# Side-chain recognition between a nanobody and a response regulator aspartate phosphatase

The target, a response regulator aspartate phosphatase from Geomicrobium sp. JCM 19055, possibly a single domain of it: MLIGNIYSKTGYYEKAKSTFEDALTIQGLKDRQRAVLYQSIAKNDYLFHYNNDAEHGFKNALNVDEELRLEFQADTLYRLANSCFRQGKQKEGDQLLHKIEEALTKDHNRYEEFRAKSMISRGVFLYKPFHDGMIWEGFQLLKKFGIQIELIELAHEVSDYYYVNSNYEKAYDYLSLAKRQKKNIVE

The starting binder, a nanobody (VHH) of 119 residues: QVQLVESGGGLVQAGGSLRLSCTASGRITDSYSMAWFRQAPGKEREFLATVRWDDGSTYYMDSVKGRFTISRDKGKNTVYLQMDSLKPEDTAVYYCTANDGDKISERYWGQGTQVTVSS

Structure prediction before any mutation:
Amino acid sequence: MLIGNIYSKTGYYEKAKSTFEDALTIQGLKDRQRAVLYQSIAKNDYLFHYNNDAEHGFKNALNVDEELRLEFQADTLYRLANSCFRQGKQKEGDQLLHKIEEALTKDHNRYEEFRAKSMISRGVFLYKPFHDGMIWEGFQLLKKFGIQIELIELAHEVSDYYYVNSNYEKAYDYLSLAKRQKKNIVE
Amino acid sequence: QVQLVESGGGLVQAGGSLRLSCTASGRITDSYSMAWFRQAPGKEREFLATVRWDDGSTYYMDSVKGRFTISRDKGKNTVYLQMDSLKPEDTAVYYCTANDGDKISERYWGQGTQVTVSS
Repeated sequence: MLIGNIYSKTGYYEKAKSTFEDALTIQGLKDRQRAVLYQSIAKNDYLFHYNNDAEHGFKNALNVDEELRLEFQADTLYRLANSCFRQGKQKEGDQLLHKIEEALTKDHNRYEEFRAKSMISRGVFLYKPFHDGMIWEGFQLLKKFGIQIELIELAHEVSDYYYVNSNYEKAYDYLSLAKRQKKNIVE
Repeated sequence: QVQLVESGGGLVQAGGSLRLSCTASGRITDSYSMAWFRQAPGKEREFLATVRWDDGSTYYMDSVKGRFTISRDKGKNTVYLQMDSLKPEDTAVYYCTANDGDKISERYWGQGTQVTVSS
């Protein structure tokens, strides 16, 4: 999936946003369903770099009365942390990553998956220049414990971060990692 | 231990075409991607395009999309860059590179080939 080709259209962003917002007006929505819609809206905002709106949307997804599944909660906290990091809110982002780690101490595979994702985010956002070793180690861990589609998406995102920071060799390296992963159903 | 040798550079008039070749010695496995970069005087090395060794799938930067074509020939252990509609700003040393997508810290470079586009 080429991020630029799919999301270059302002019309696509607006259609996705209005569709989710219309769904929020459905009568009889349970809090868990409402949380999923808030997260979807925030993910769309995050993808188009509306990071302040994304932050608020992820907070809304977490601020429901009904108890959320642990994996949904951890995923939402992770995305909230990255929304904070993109805005330069380093302390808030890091605190959110710690909250994930505490919440997952009894689920080894989920703990290691989010530890890998946290290493990558910390390596990109908490160091100048980027902590190349931490990022690389995080991807090795994610290959073992993570989901392949998320690995591909995160490798593309990291490639873009290196590119925007004029490290074209590392950008190429992480693009190669993303392309190495299987993309076809037949494979 | 991969060694890369570029060829096909030279002087060409604006609007012209050149085809660069990069032949690898050593093992290029299916986990590799190969790519072309260029470096104009006083500028940082710029990524242009990459091709996945396994299935030949490609990716291009916007600056060259539609004008440049990357391809590979597994039988000849070679990657190509076909450059059409050349402009003076394409003048640079062009570098072939290869990396193992499973070992992102191991990147190999050729010595480069000069391309000069006259107006």

The site is largely helical and lies near the end of the target sequence. It includes the aromatic Tyr168 and Tyr172, the acidic Glu169 and Asp173, and, further along, the basic Lys179, Arg180 and Lys183. The nanobody meets it with both framework residues and CDR loops. Numbering is sequential along each chain and follows no antibody scheme.

All structures and binding outcomes here are computed, and none has been measured. Each candidate carries one binder mutation and is compared with the reference, the best design up to that point.

1. Arg52Gly in the binder's CDR2 is expected to raise affinity for the target. The arginine hydrogen-bonds to the backbone of target Lys179 but holds its positive charge near target Arg180. Glycine gives up the bond and only grazes Lys179, while binder Tyr59 loses contact with target Leu2. Relief of charge repulsion plausibly outweighs these losses. This candidate becomes the reference.

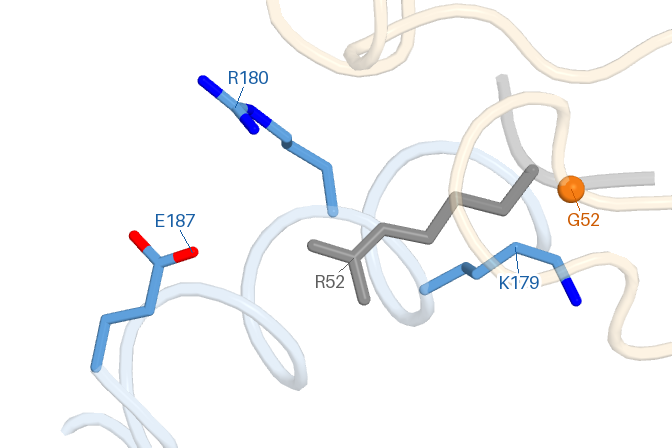
Arg52Gly with target Lys179, Arg180 and Glu187; in the close-ups the old side chain is gray, the new one orange and the target's residues blue. The close-ups each come from a single predicted structure, whose polar contacts are dashed; the discussion ignores those that don't recur across predictions.

2. If the binder takes on Ser33Gln in CDR1, its engagement with the target will likely be impaired. Both residues hydrogen-bond through their backbone to target Tyr172. Glutamine also reaches target Ser176 and Lys179, but binder Thr50 loses its contact with Tyr172, suggesting that the longer side chain disturbs its neighbors. The reference stands.

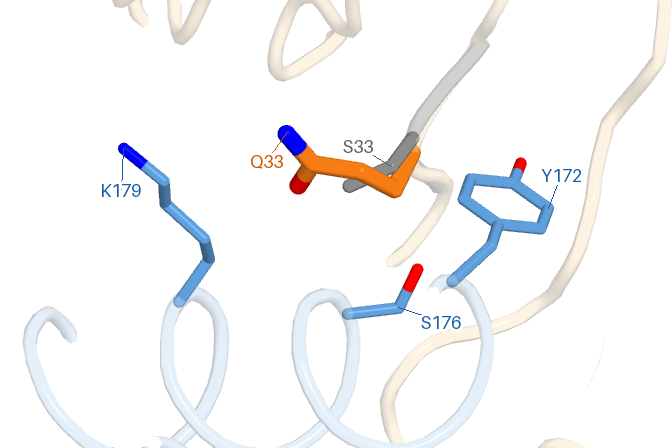
Ser33Gln with target Tyr172, Ser176 and Lys179.

3. If Ser33Ala is made, the binder is predicted to bind the target far worse. No reliable complex emerges, and the mutation is dropped. Alanine could in principle keep the backbone bond to target Tyr172, so the contacts do not explain the loss. Taken with the glutamine result, it suggests a need for both small size and a hydroxyl.

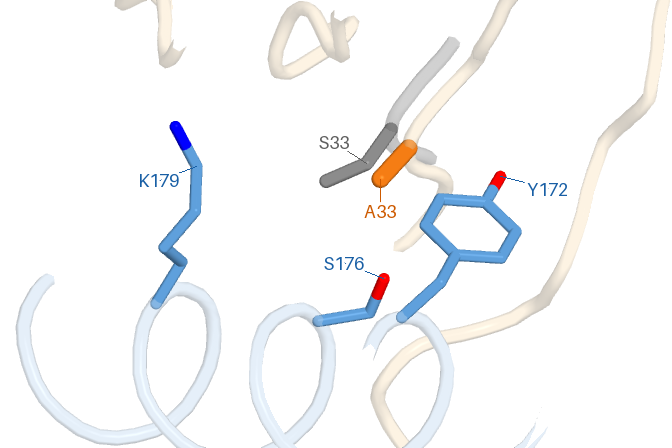
Ser33Ala with target Tyr172, Ser176 and Lys179.

4. Asn99Gln in CDR3 is expected to lower affinity sharply. The asparagine lies against target Tyr172 and hydrogen-bonds to that residue, Asp173 and Ser176. Glutamine offers the same amide one carbon further out, yet its binding mode is uncertain. The network probably depends on exact reach, and Asn99 stays.

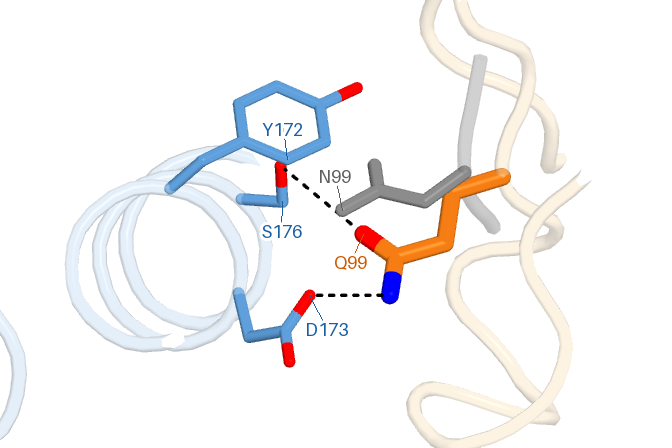
Asn99Gln with target Tyr172, Asp173 and Ser176.

5. With Gly101Asn in CDR3, engagement will likely be severely impaired. The glycine only skims target Ser176, Leu177 and Arg180, and the mutant cannot be placed with confidence. There may be no room for a side chain, or the loop may need a backbone shape that glycine favors. The reference is unchanged.

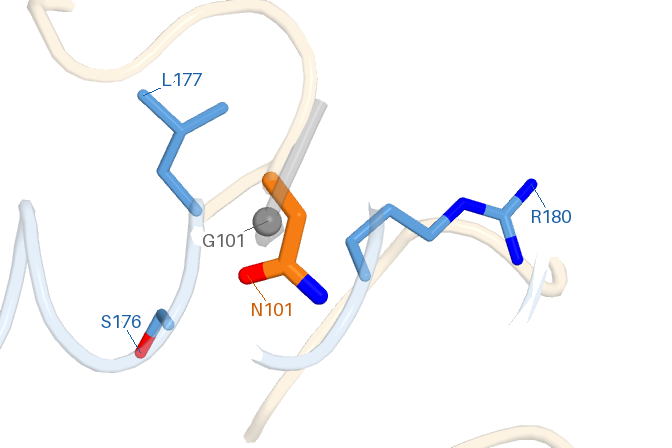
Gly101Asn with target Ser176, Leu177 and Arg180.

6. If Asp54Tyr is made in CDR2, the binder is predicted to bind better. The aspartate touches target Lys183 and forms a salt bridge with it. Tyrosine still rests against the lysine and hydrogen-bonds to target Glu187, while the backbone of binder Ser57 gains a hydrogen bond to target Lys179. These additions appear to repay the lost salt bridge, which may be worth little if exposed to water. The new reference carries Gly52 and Tyr54.

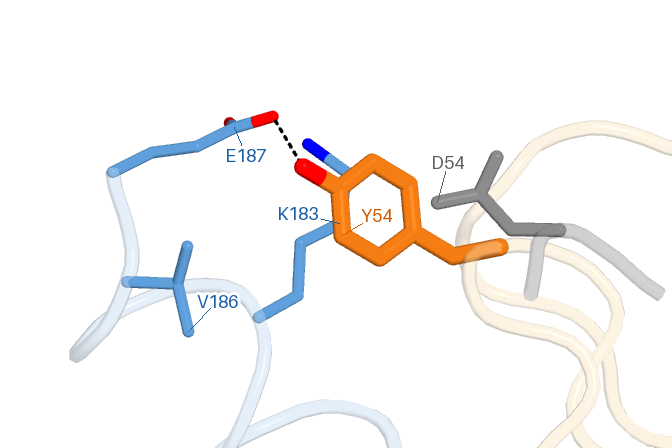
Asp54Tyr with target Lys183, Val186 and Glu187.

7. Thr58Val in CDR2 is expected to leave affinity essentially intact. The two side chains are similar in shape and both make only marginal contact with target Lys179, so the hydroxyl seems to contribute little. With no clear gain, the reference keeps threonine.

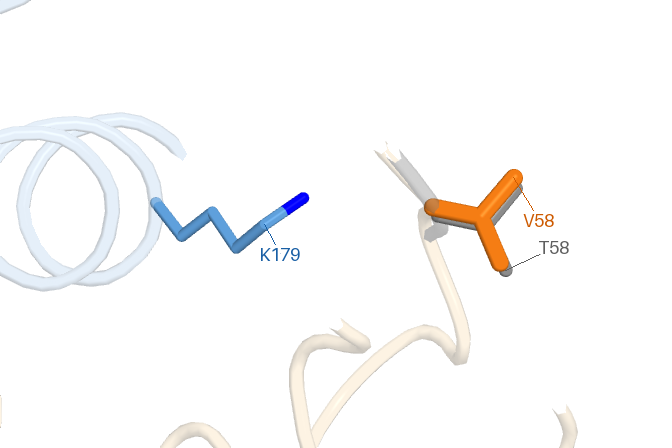
Thr58Val with target Lys179.

8. If the binder takes on Asp102Gln in CDR3, its engagement will likely be greatly weakened. The aspartate sits against target Arg180 and forms a salt bridge with it. Glutamine, longer and uncharged, cannot form that ion pair, which may be why no dependable complex is modelled. Asp102 is retained.

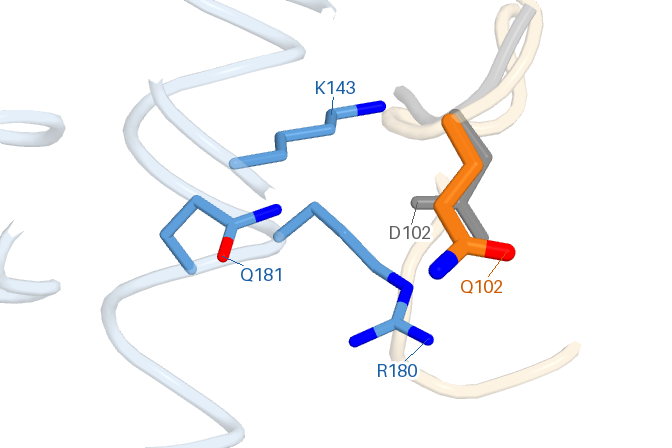
Asp102Gln with target Lys143, Arg180 and Gln181.

9. If Arg107Tyr is made in CDR3, the binder is predicted to bind much worse. Although near the like charge of target Lys170, the arginine forms salt bridges with target Glu169 and Asp173 and lies against both, as well as Tyr172. Tyrosine offers bulk and a hydroxyl but no positive charge for these acids. Its placement is unresolved, and the mutation is discarded.

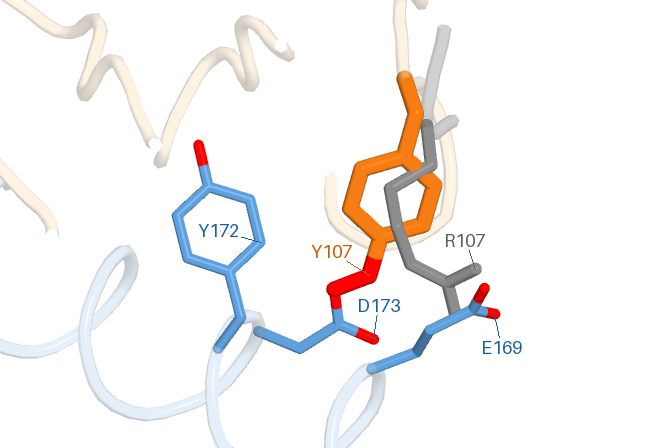
Arg107Tyr with target Glu169, Tyr172 and Asp173.

10. Arg107Leu is expected to lower affinity steeply. Leucine also forfeits the salt bridges to target Glu169 and Asp173, and gives no trustworthy complex. That neither an aromatic nor an aliphatic residue serves points to charge as the arginine's main contribution. Arg107 stays.

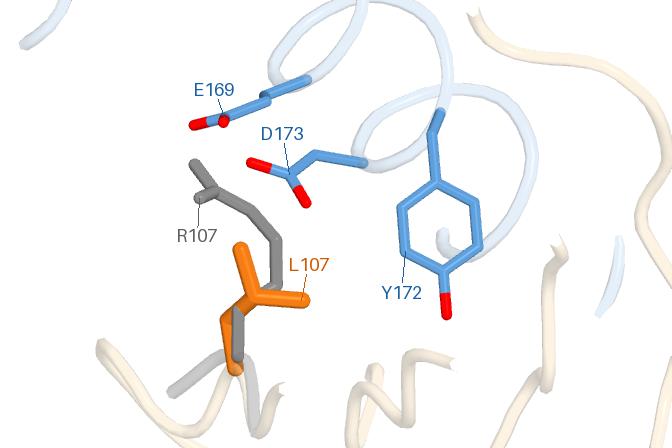
Arg107Leu, laid onto the reference's pose, with target Glu169, Tyr172 and Asp173.

11. With Thr50Glu in CDR2, engagement will likely be heavily impaired. The threonine sits against the ring of target Tyr172, and the mutant has no well-defined binding mode. A longer, charged side chain would plausibly crowd this spot and be costly to withdraw from water. The reference holds.

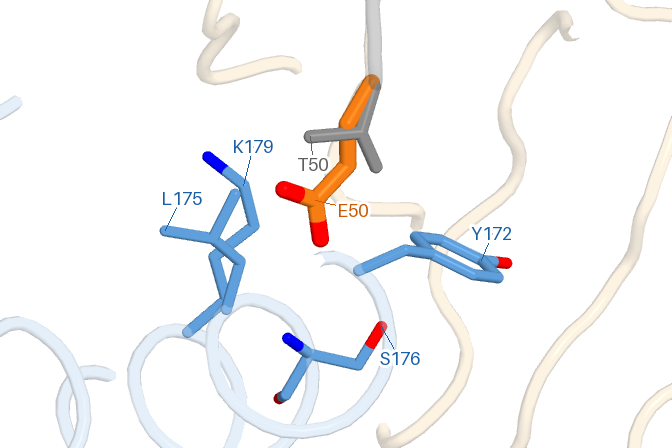
Thr50Glu, laid onto the reference's pose, with target Tyr172, Leu175, Ser176 and Lys179.

12. If Asp102Glu is made, the binder is predicted to bind worse, though the loss is smaller than with glutamine. Glutamate keeps the contact and salt bridge with target Arg180 and adds a bridge to target Lys143. The contacts alone do not account for the decline, but the two mutations together suggest that negative charge matters most and that the shorter side chain fits better. Aspartate remains.

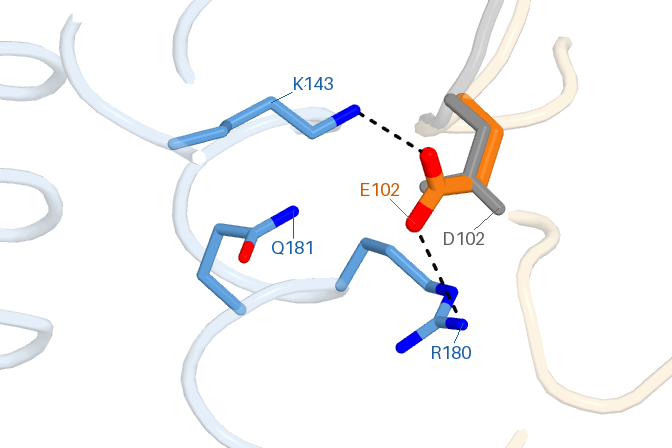
Asp102Glu with target Lys143, Arg180 and Gln181.

13. Ser57Asp in CDR2 is expected to leave affinity about the same. Serine hydrogen-bonds to target Lys179 through both backbone and side chain. Aspartate keeps the backbone bond and forms salt bridges with target Lys179 and Lys182, while binder Thr50 gains contact with target Leu175. The cost of stripping water from the charges may cancel the benefit. The mutation is not carried forward.

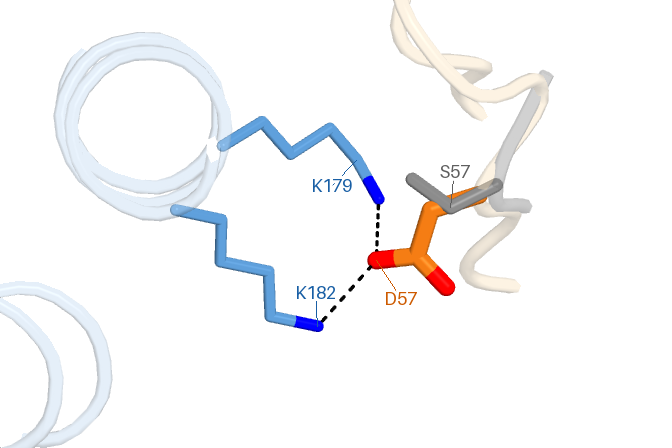
Ser57Asp with target Lys179 and Lys182.

14. If the binder takes on Ile104Phe in CDR3, its engagement will likely be impaired. Isoleucine contacts target Trp136, Asp173 and Tyr174, and phenylalanine adds Leu177. Binder Arg107 moves away from target Lys170 and no longer lies against Asp173. The larger ring may displace the loop, making broader contact but a poorer fit. The reference is kept.

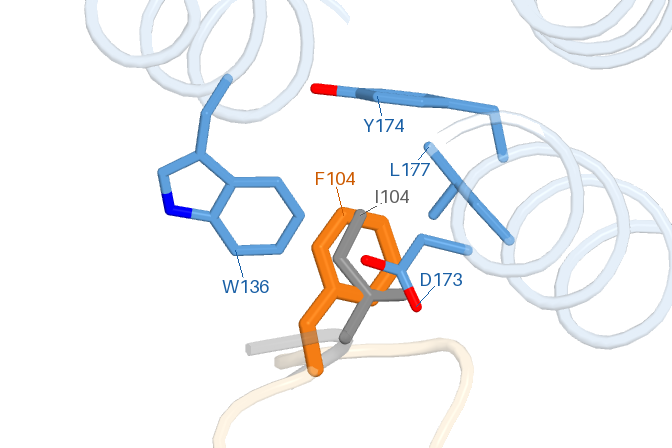
Ile104Phe with target Trp136, Asp173, Tyr174 and Leu177.

15. If Asp30Lys is made in CDR1, the binder is predicted to bind far worse. The aspartate only brushes target Lys183, yet the mutant yields no credible complex. Charge acts at a distance, so a lysine facing this basic stretch could be repelled without close contact. Asp30 stays.

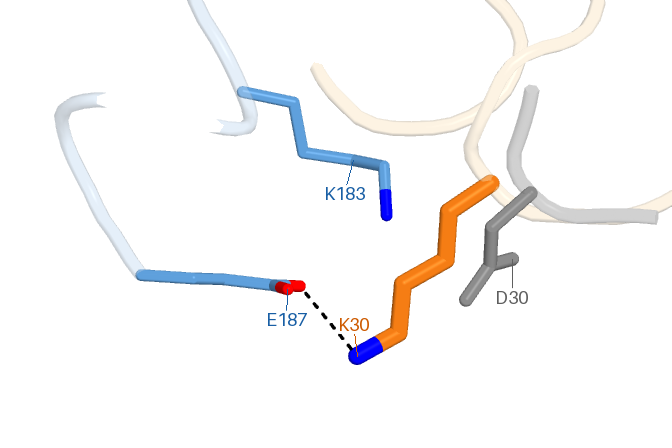
Asp30Lys with target Lys183 and Glu187.

16. Asn99Ser is expected to lower affinity drastically. Serine is polar but probably too short to reproduce the hydrogen bonds to target Tyr172, Asp173 and Ser176, and its complex is uncertain. Since the longer glutamine fares poorly too, the position appears to need asparagine's particular geometry, and the reference keeps it.

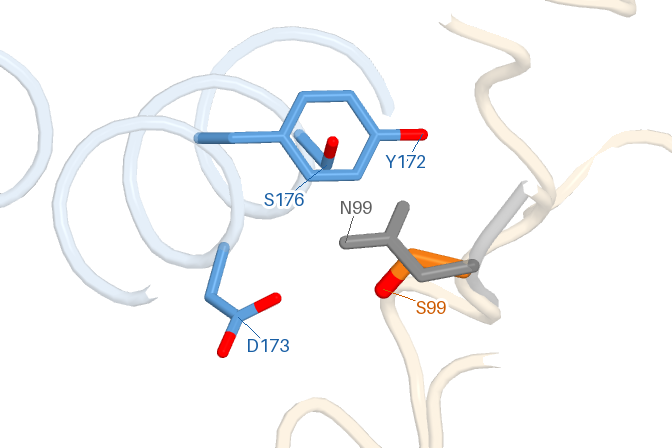
Asn99Ser with target Tyr172, Asp173 and Ser176.

17. With Ile104Pro, engagement will likely be greatly enhanced. Proline keeps the contacts with target Trp136 and Asp173 but gives up Tyr174. Elsewhere, binder Phe47 gains contact with target Ala171, Thr50 with Leu175, and Tyr59 with His156, while Arg107 stops lying against Tyr172 and Asp173. Unlike bulky phenylalanine, the compact, rigid proline may shape CDR3 so that the rest of the binder seats more closely. This candidate becomes the reference.

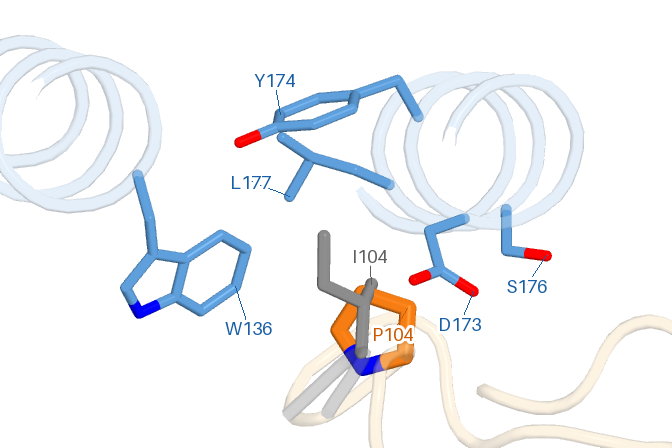
Ile104Pro with target Trp136, Asp173, Tyr174, Ser176 and Leu177.

18. If Thr97Trp is made at the base of CDR3, the binder is predicted to bind much worse. Threonine is among the residues enclosing target Tyr172, where an indole ring probably has no room. No convincing complex is found, and the mutation is set aside.

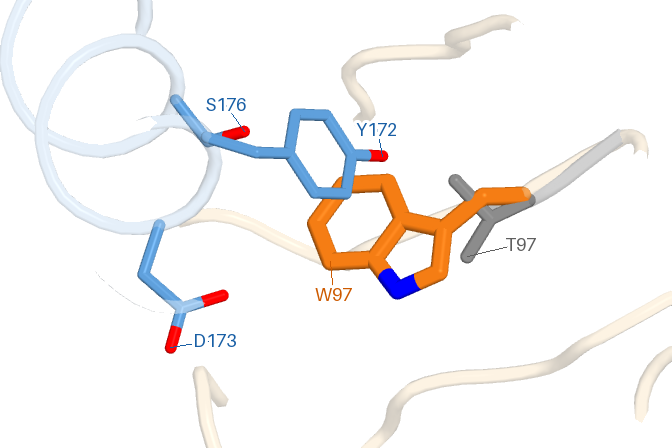
Thr97Trp, laid onto the reference's pose, with target Tyr172, Asp173 and Ser176.

The best design overall is candidate 17, which combines Arg52Gly, Asp54Tyr and Ile104Pro. Its interface is modelled with confidence, and it is predicted to bind far better than the starting nanobody.

Its sequence is: QVQLVESGGGLVQAGGSLRLSCTASGRITDSYSMAWFRQAPGKEREFLATVGWYDGSTYYMDSVKGRFTISRDKGKNTVYLQMDSLKPEDTAVYYCTANDGDKPSERYWGQGTQVTVSS

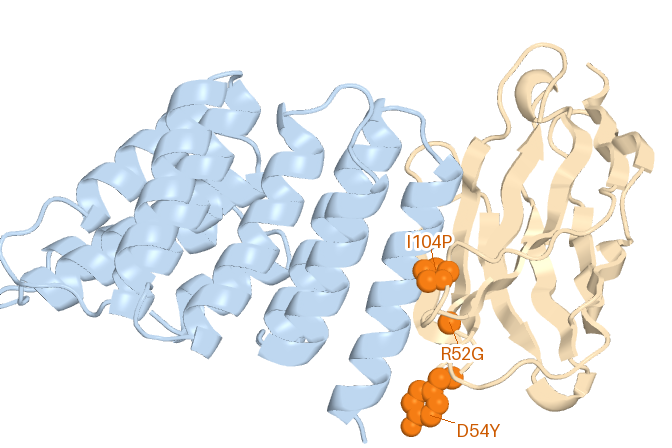
The whole final complex, with the target pale blue, the binder pale orange and the side chains that differ from the start as orange spheres.

The predictions favor a binder that closely encloses target Tyr172. Binder Ala35, Phe37 and Phe47 supply nonpolar surface there, although they are not varied in this series. Around them the preference is for compact residues: serine at 33, threonine at 50 and 97, and asparagine at 99 to hydrogen-bond with target Tyr172, Asp173 and Ser176.

Charge is best matched locally, with binder Arg107 facing target Glu169 and Asp173, and the short Asp102 facing target Arg180. The models also favor glycine at binder positions 52 and 101, tyrosine at 54 against target Lys183, and proline at 104 against target Trp136. Positions 57 and 58 tolerate the mutations tried.

The predictions argue against positive charge at binder positions 30 and 52, neutral residues at 102 and 107, and larger side chains around target Tyr172 or at binder positions 101 and 104. Extra contacts and salt bridges do not by themselves improve predicted binding at this site, where fit appears to count for more.